Designing a minibinder against a Sulfitobacter gene transfer agent family protein

How can a small helical protein cover an oily surface while also accommodating the charges around it? This site, on a gene transfer agent family protein from Sulfitobacter, mixes aromatic and aliphatic side chains with acids and lysines. Burying the first kind is generally favorable, but burying a charge without a partner is costly.

Target sequence: MPITASAPAGGTIEQLGGESRPLVLRNGEIERFERQHNIGFFTVVESLFGKGDAPQVRHCRDLIALGLVGGGLPDRTADKIVDDLPPHENPRIRSMAMDLVGAIYLSEEDKKKDAELAGSSPKTGRKATTRKRKSKAQSLQD

Starting binder, 69 residues: MHPLLKKMKEMYKELYKLVKDKEERRIVTIMARIKRPQFKDAMKKGDEEKMKEIYEKYKNYYKEVKAEQ

Structure prediction before any mutation:
């Protein structure tokens, strides 16, 4: 398992521009997003996850570009990578934006719970990890 | 704990158990993680109108997710 495939804390990793690249949104990138689009970040987050209107494609694309900047790329390089994605990639871009924004709000405990579900079928799980049940219940109580 | 906050936590727990799809369950968790801090901030400021607004928006989200199951 290559080290460059690991997602940064609070972020994701995606195949973009021919490479496995880290993405993360920090406060600076979020403030840039709001200024550039004249929209509240939470409004876009609610469009990504809520039941109302779908997010605008340009917002999803810029979240990815800003995520690449937060992950270490220069602005121009990040913009070019995203601009080179053709329109038929827009569903994938939306999915990546959801993962990226979601990473802000999901704890390492939540990510571990998701990985356990993905790595072990609920019906036919080959391996059950029991030692984390108390931690899972505890985080859900608060 | 404030009664509306307790209700929001209970709604989240119900949705988490009800939603079977892994990706939808992650979304349910993210929405709770957004709304609860917004509610707590309004509580800290004593803004009862904002508290009710946040609660009602979350309750509407809860109803929509539940109806889709």
């Amino acid at each position: 398992m290559p080290i460059t495939a690991s997602a940064p804390a609070g972020g994701t990793i995606e195949q973009l521009g021919g490479e496995s690249r880290p993405l993360v949104l920090r406060n600076g990138e979020i403030e840039r997003f709001e200024r550039q689009h004249n929209i509240g970040f939470f409004t876009v987050v609610e469009s990504l996850f809520g039941k109302g209107d779908a997010p605008q494609v340009r917002h999803c694309r810029d979240l990815i570009a800003l995520g690449l900047v937060g992950g270490g790329l220069p602005d121009r390089t990040a913009d070019k990578i995203v601009d080179d994605l053709p329109p038929h990639e827009n569903p994938r871009i939306r999915s990546m934006a959801m993962d990226l924004v979601g990473a802000i709000y999901l704890s390492e405990e939540d990510k571990k719970k998701d990985a356990e579900l993905a790595g072990s079928s609920p019906k036919t799980g080959r391996k059950a990890t029991t030692r984390k049940r108390k931690s899972k219940a505890q985080s859900l109580q608060d | 704990m404030h009664p509306l906050l307790k209700k929001m936590k209970e709604m989240y727990k119900e949705l988490y158990k009800l939603v079977k799809d892994k990706e939808e369950r992650r979304i349910v968790t993210i929405m709770a993680r957004i709304k609860r801090p917004q509610f707590k901030d309004a509580m800290k400021k004593g803004d009862e109108e904002k508290m009710k607004e946040i609660y009602e928006k979350y309750k509407n989200y809860y109803k929509e997710v539940k109806a889709e199951q």

Every structure here is computed, and every effect on binding is a prediction rather than a measurement. Each variant is made from, and compared with, the best design so far, called the template. Substitutions are always in the binder, and target residues are identified as such.

1. Problem: Lys22 in helix 2 grazes target Ala118, and Val65 in helix 3 grazes target Lys51. What do Lys22Arg and Val65Ile do together? Solution: The variant ranks lower and is dropped. It has no reliable pose, and such faint original contacts do not explain why two conservative substitutions cost anything.

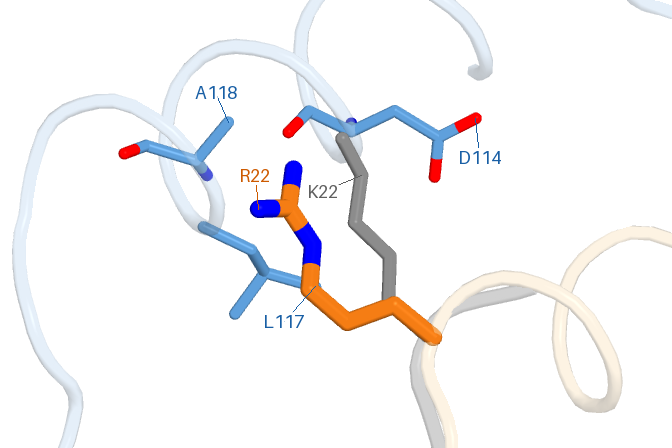
Lys22Arg overlaid on the template's pose near target Asp114, Leu117 and Ala118, with the old side chain gray, the new one orange and target residues blue. These views use one predicted model apiece and draw its polar contacts as dashes; only those that persist from model to model count as bonds in the text.

2. Problem: Lys9 and Tyr12, in helix 1, make no lasting target contact. Do Lys9His and Tyr12Met matter? Solution: The ranking is essentially unchanged, so the template stays. The pose shifts, but neither new residue engages the target, which probably explains the tolerance.

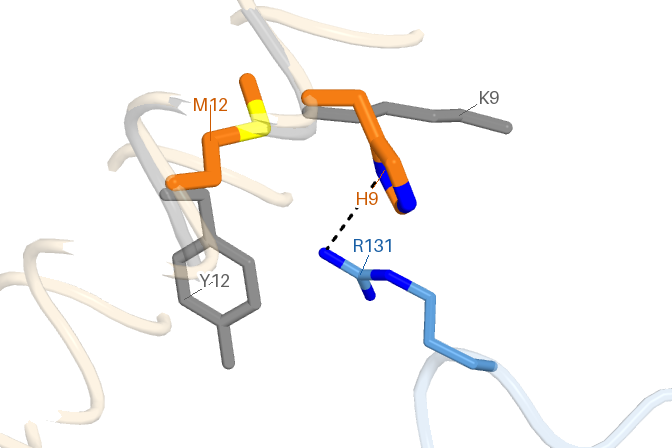
Lys9His and Tyr12Met near target Arg131, with the old binder overlaid on the new pose.

3. Problem: Ile34 in helix 2 rests on target Phe42, Val45 and Tyr105, while Lys22 only brushes target Ala118. What follows from Lys22Asp and Ile34Pro? Solution: The predicted loss is large, and no dependable pose emerges. Proline lacks the backbone NH that a helix needs, so it may distort this contact surface, although Asp22 could share the blame.

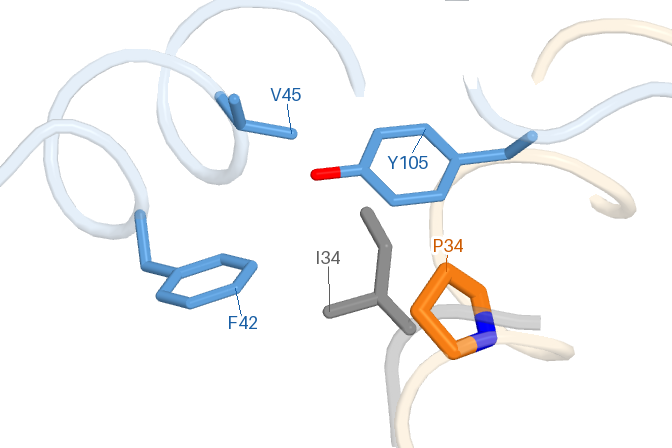
Ile34Pro overlaid on the template's pose beside target Phe42, Val45 and Tyr105.

4. Problem: In helix 2, Ile27 lies against target Phe49 and Met98, and Arg36 has no regular partner. How do Ile27Tyr and Arg36Leu fare? Solution: They rank level with the template and are not kept. In a shifted pose, Tyr27 covers the same residues and Leu36 reaches target Leu140, while Lys35 and Val65 add packing on target Glu46 and Lys51. Extra contact evidently need not improve a design.

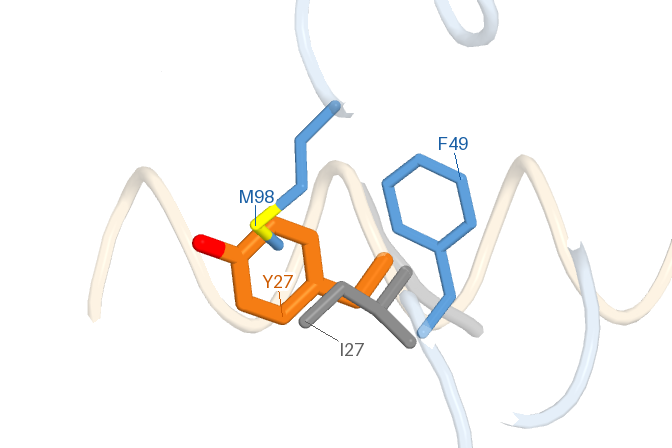
Ile27Tyr beside target Phe49 and Met98.

5. Problem: Arg26 lies on target Leu106 and forms a salt bridge with target Asp114. Ile30, a turn along helix 2, nestles among target Phe49, Gly102, Tyr105 and Leu106. What about Arg26His with Ile30Leu? Solution: This variant ranks far lower, with no trustworthy pose. Histidine, shorter and mostly neutral, probably cannot keep the salt bridge, and leucine branches differently from isoleucine. Either could be responsible.

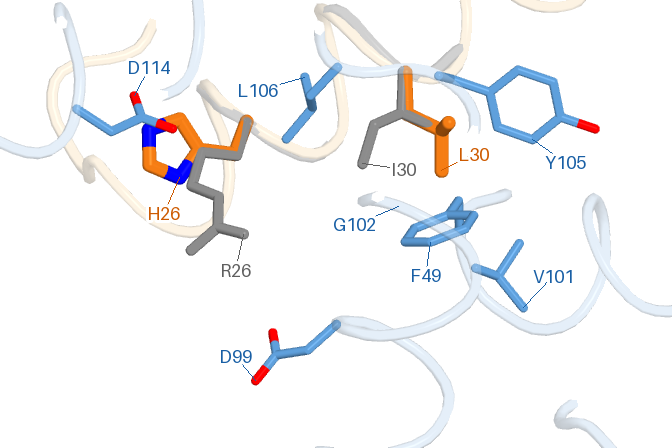
Arg26His and Ile30Leu overlaid on the template's pose near target Phe49, Gly102, Tyr105, Leu106 and Asp114.

6. Problem: Ile34 sits on target Phe42, Val45 and Tyr105, whereas Tyr58 in helix 3 has no steady target contact. What comes of Ile34Met and Tyr58Phe? Solution: The result is a predicted gain, and both enter the template. Met34 keeps those partners and also reaches target Glu46. As the pose shifts, Gln38 meets target Phe42, Ile27 leaves target Met98, and Glu23 moves away from the like charge of target Asp99. Flexible methionine may fit this patch better, though Phe58 could contribute indirectly.

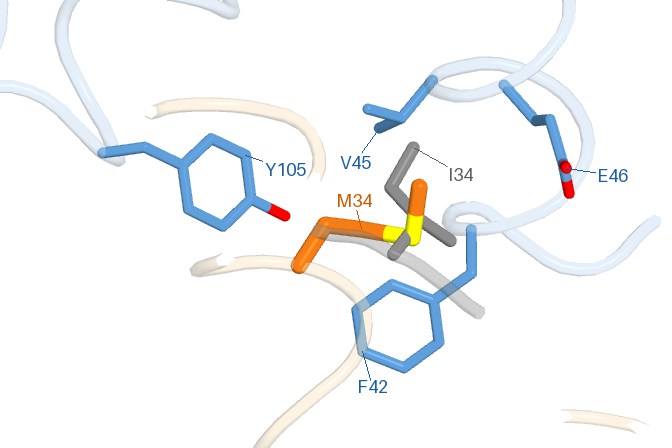
Ile34Met among target Phe42, Val45, Glu46 and Tyr105.

7. Problem: Glu23 now touches target Leu140, Met31 covers target Glu46, Phe49 and Gly50, Tyr61 leans on target Lys51, and the terminal Gln69 is free. How does the binder take Glu23Phe, Met31Phe, Tyr61Thr and Gln69Tyr? Solution: It ranks far lower and has no reliable pose. A rigid ring at 31 may crowd the target, and threonine at 61 may be too short, but the four effects cannot be separated.

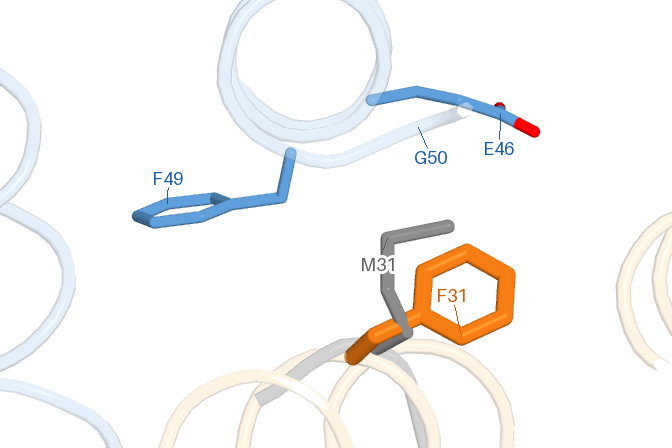
Met31Phe overlaid on the template's pose against target Glu46, Phe49 and Gly50.

8. Problem: Glu23 contacts target Leu140, and Glu68 in helix 3 forms a salt bridge with target Lys51. What happens with Glu23Leu and Glu68Gln? Solution: A predicted loss leaves the template in place. Leu23 finds no steady partner, and Gln68 holds the lysine by a hydrogen bond instead. Giving up the charge pair is a plausible cause, as is the lost contact at 23.

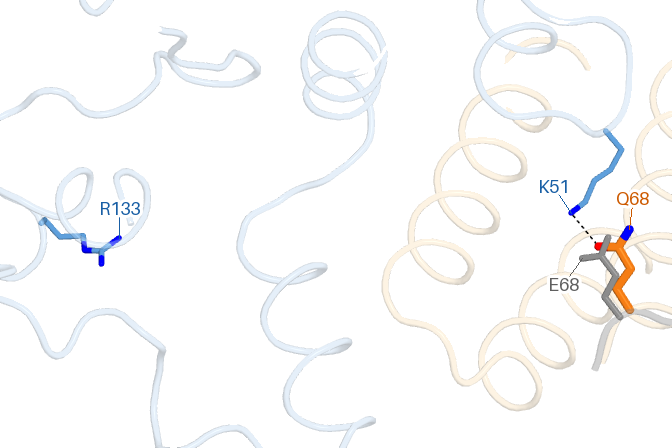
Glu68Gln near target Lys51 and Arg133.

9. Problem: In helix 2, Lys35 pairs with target Glu46, and Pro37 makes no lasting contact. What is the effect of Lys35Arg and Pro37Gln? Solution: The variant ranks higher and becomes the template. Arg35 keeps the salt bridge and also packs against Glu46, while Gln37 grazes target Phe42 and Tyr105. The pose shifts, bringing Arg33 against target Asp110. Arginine's broader charged group may help, and so may removing a proline from the helix.

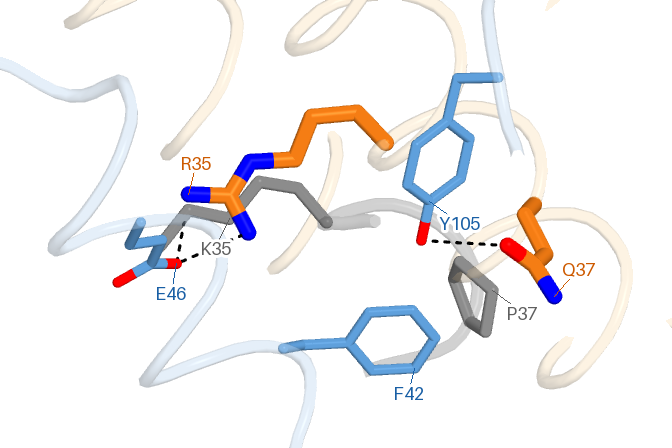
Lys35Arg and Pro37Gln near target Phe42, Glu46 and Tyr105.

10. Problem: Lys13 in helix 1 has no steady partner, and Asp41 in helix 2 just brushes target Phe42. Where do Lys13Arg and Asp41Met lead? Solution: Both are carried forward with a predicted gain. The pose shifts, Met41 settles on Phe42, and Arg33 loses its packing on target Asp110. A nonpolar chain likely suits the aromatic ring better than a carboxylate does. Arg13 still has no partner, though an indirect role remains possible.

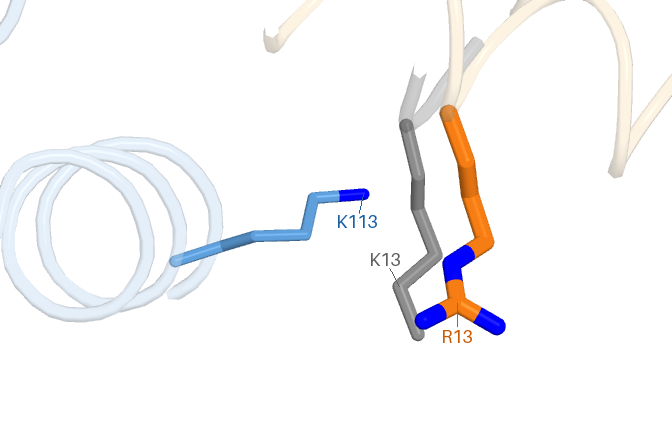
Lys13Arg near target Lys113.

11. Problem: Tyr16 in helix 1 hydrogen-bonds to target Asp114 and touches target Leu117, while Lys22 now lacks a partner. What do Tyr16Arg and Lys22Glu achieve? Solution: There is no appreciable change, and neither is kept. In a shifted pose, Arg16 forms a salt bridge with Asp114, which Glu22 grazes. The new charge pair may merely replace what tyrosine provided.

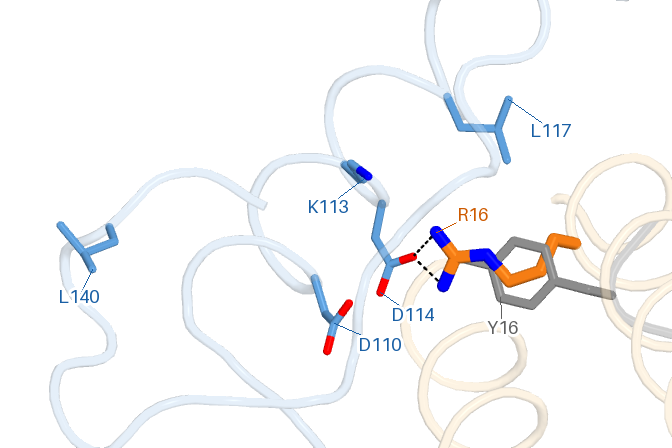
Tyr16Arg near target Asp110, Lys113, Asp114 and Leu117.

12. Problem: Ile30 contacts target Phe49, Gly102, Tyr105 and Leu106, and Arg33 lies on target Tyr105 while pairing with target Asp110. Glu64 rests on target Lys51, which Val65 brushes. How do Ile30Leu, Arg33Lys, Glu64Arg and Val65Ile combine? Solution: They bring a large predicted loss. Leu30 misses Gly102, although Lys33 keeps both partners and hydrogen-bonds to the Tyr105 backbone. Arg64 and Ile65 lie against Lys51, but in the shifted pose Tyr61 leaves it and Met31 leaves target Gly50. Poorer fit at 30 and like charges meeting at 64 are both suspects.

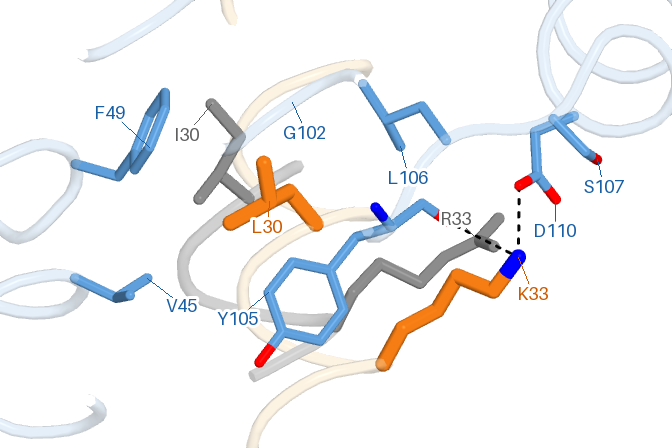
Ile30Leu and Arg33Lys near target Phe49, Gly102, Tyr105, Leu106 and Asp110.

13. Problem: Ile27 touches target Phe49, Gln38 target Phe42, and Glu64 target Lys51, while the binder's Glu49 in helix 3 is unpartnered. What results from Ile27Ser, Gln38Glu, Glu49Lys and Glu64Ser? Solution: The variant ranks higher, and all four join the template. Ser27 and Glu38 keep their contacts, Ser64 only grazes Lys51, and the binder's Lys49 stays free. Glu24 now forms a salt bridge with target Lys51, and Arg26 with target Asp99, while Tyr16 loses its hydrogen bond to target Asp114. Smaller side chains may make room for these pairings, but no single substitution can take the credit.

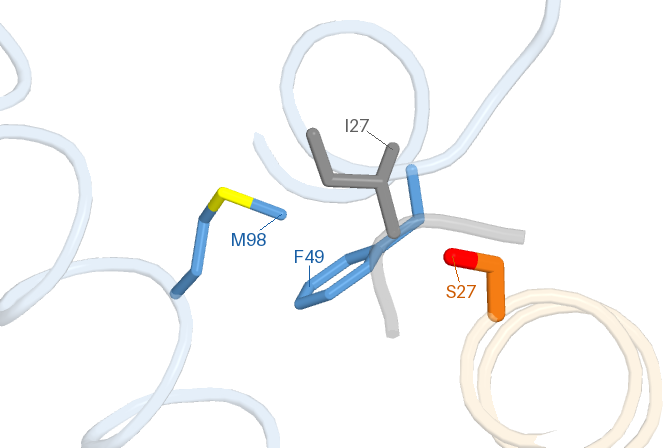
Ile27Ser beside target Phe49 and Met98.

14. Problem: Met34 lies on target Phe42, Val45 and Tyr105, and Glu38 on Phe42. How do Met34Leu and Glu38Phe compare? Solution: The design ranks far lower. Both new residues keep those partners, but the pose shifts: Ile30 loses its packing on target Gly102, Arg33 on Tyr105, and Gln37 on Phe42. New contacts with target Lys51, Asp110 and Leu117 do not compensate. Leucine's branch or phenylalanine's bulk may unseat helix 2.

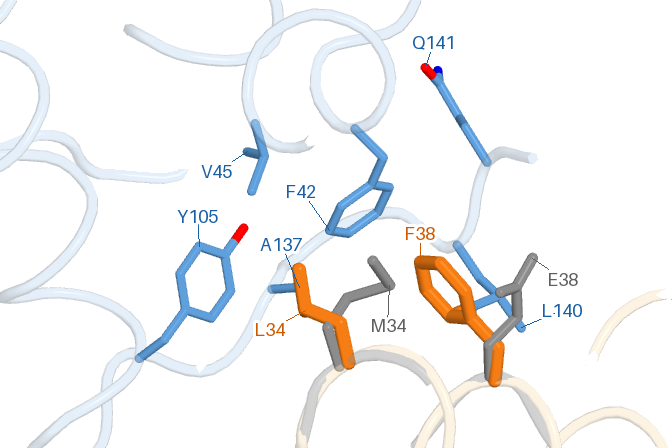
Met34Leu and Glu38Phe near target Phe42, Val45 and Tyr105, with the old binder overlaid on the new pose.

15. Problem: Asp21 sits in a loop without a target partner, and Tyr61 covers target Gly50 and Lys51. What do Asp21Glu and Tyr61Pro do? Solution: A large predicted loss rules them out. Neither new residue holds the target, and Glu68 loses its packing and salt bridge with Lys51, although Arg25 reaches target Leu117 in the shifted pose. Proline removes the aromatic ring and probably disturbs helix 3, though Glu21 is not tested alone.

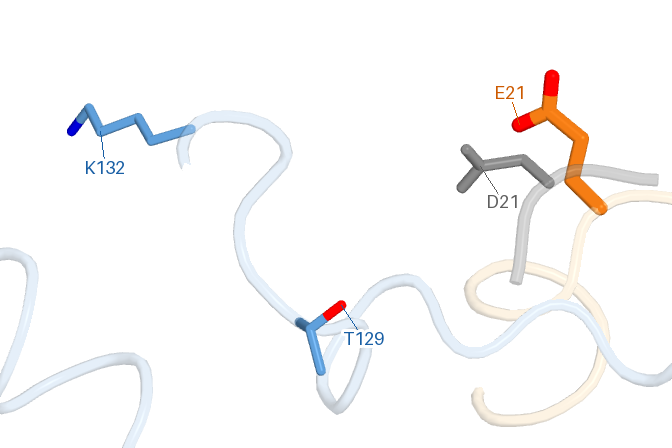
Asp21Glu near target Thr129 and Lys132.

16. Problem: Tyr16 now only skims target Lys113, and neighboring Lys17 has no steady contact. What changes with Tyr16Asn and Lys17Phe? Solution: The ranking holds about even, and the template stands. The pose shifts and neither new residue engages the target, again suggesting that helix 1 is peripheral.

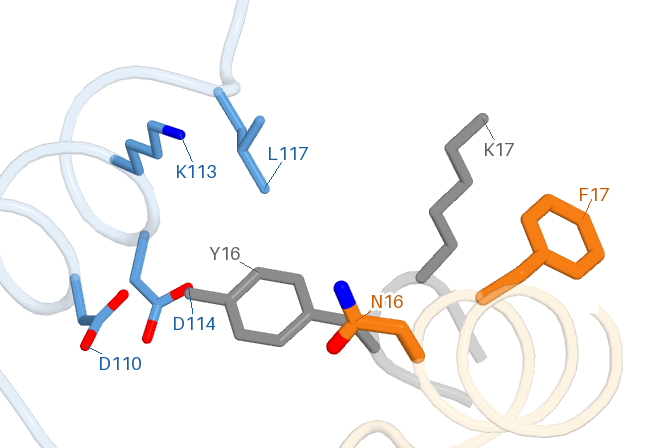
Tyr16Asn and Lys17Phe near target Asp110, Lys113, Asp114 and Leu117.

The best design overall is variant 13, which also carries the substitutions of variants 6, 9 and 10. It ranks far higher than the start, and its interface is predicted with confidence.

Final binder: MHPLLKKMKEMYRELYKLVKDKEERRSVTIMARMRRQEFKMAMKKGDEKKMKEIYEKFKNYYKSVKAEQ

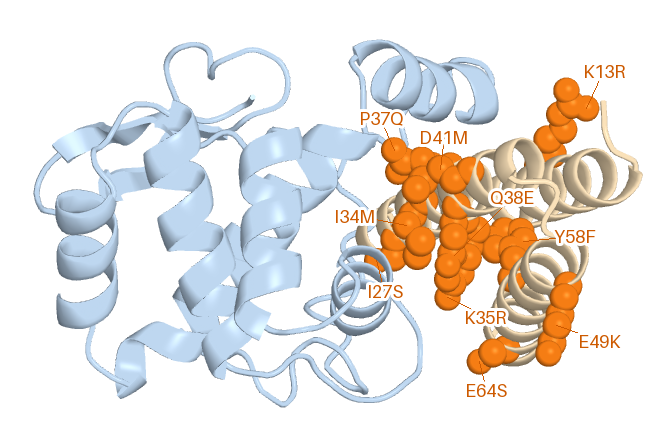
The whole final complex, with the target pale blue, the binder pale orange and side chains that differ from the start as orange spheres.

What does this target want? The predictions favor a helix 2 that lays nonpolar side chains along the target's oily patch: Ile30 against Phe49, Gly102, Tyr105 and Leu106, Met31 over Phe49 and Gly50, Met34 against Phe42, Val45 and Tyr105, and Met41 on Phe42. Position 27 accepts small or large residues, and Gln37 adds a hydrogen bond to target Tyr105.

Around that patch, they favor complementary charges, with binder Arg26, Arg33 and Arg35 facing target Asp99, Asp110 and Glu46, respectively. Target Lys51 is met by the binder's acidic Glu24 and Glu68 and by the ring of Tyr61.

They disfavor variants that put proline at binder positions 34 or 61, leucine at 30 or 34, or phenylalanine at 31 or 38, or that remove the charge at 26 or 68. Each of these comes with other substitutions, so the individual warnings remain inferences.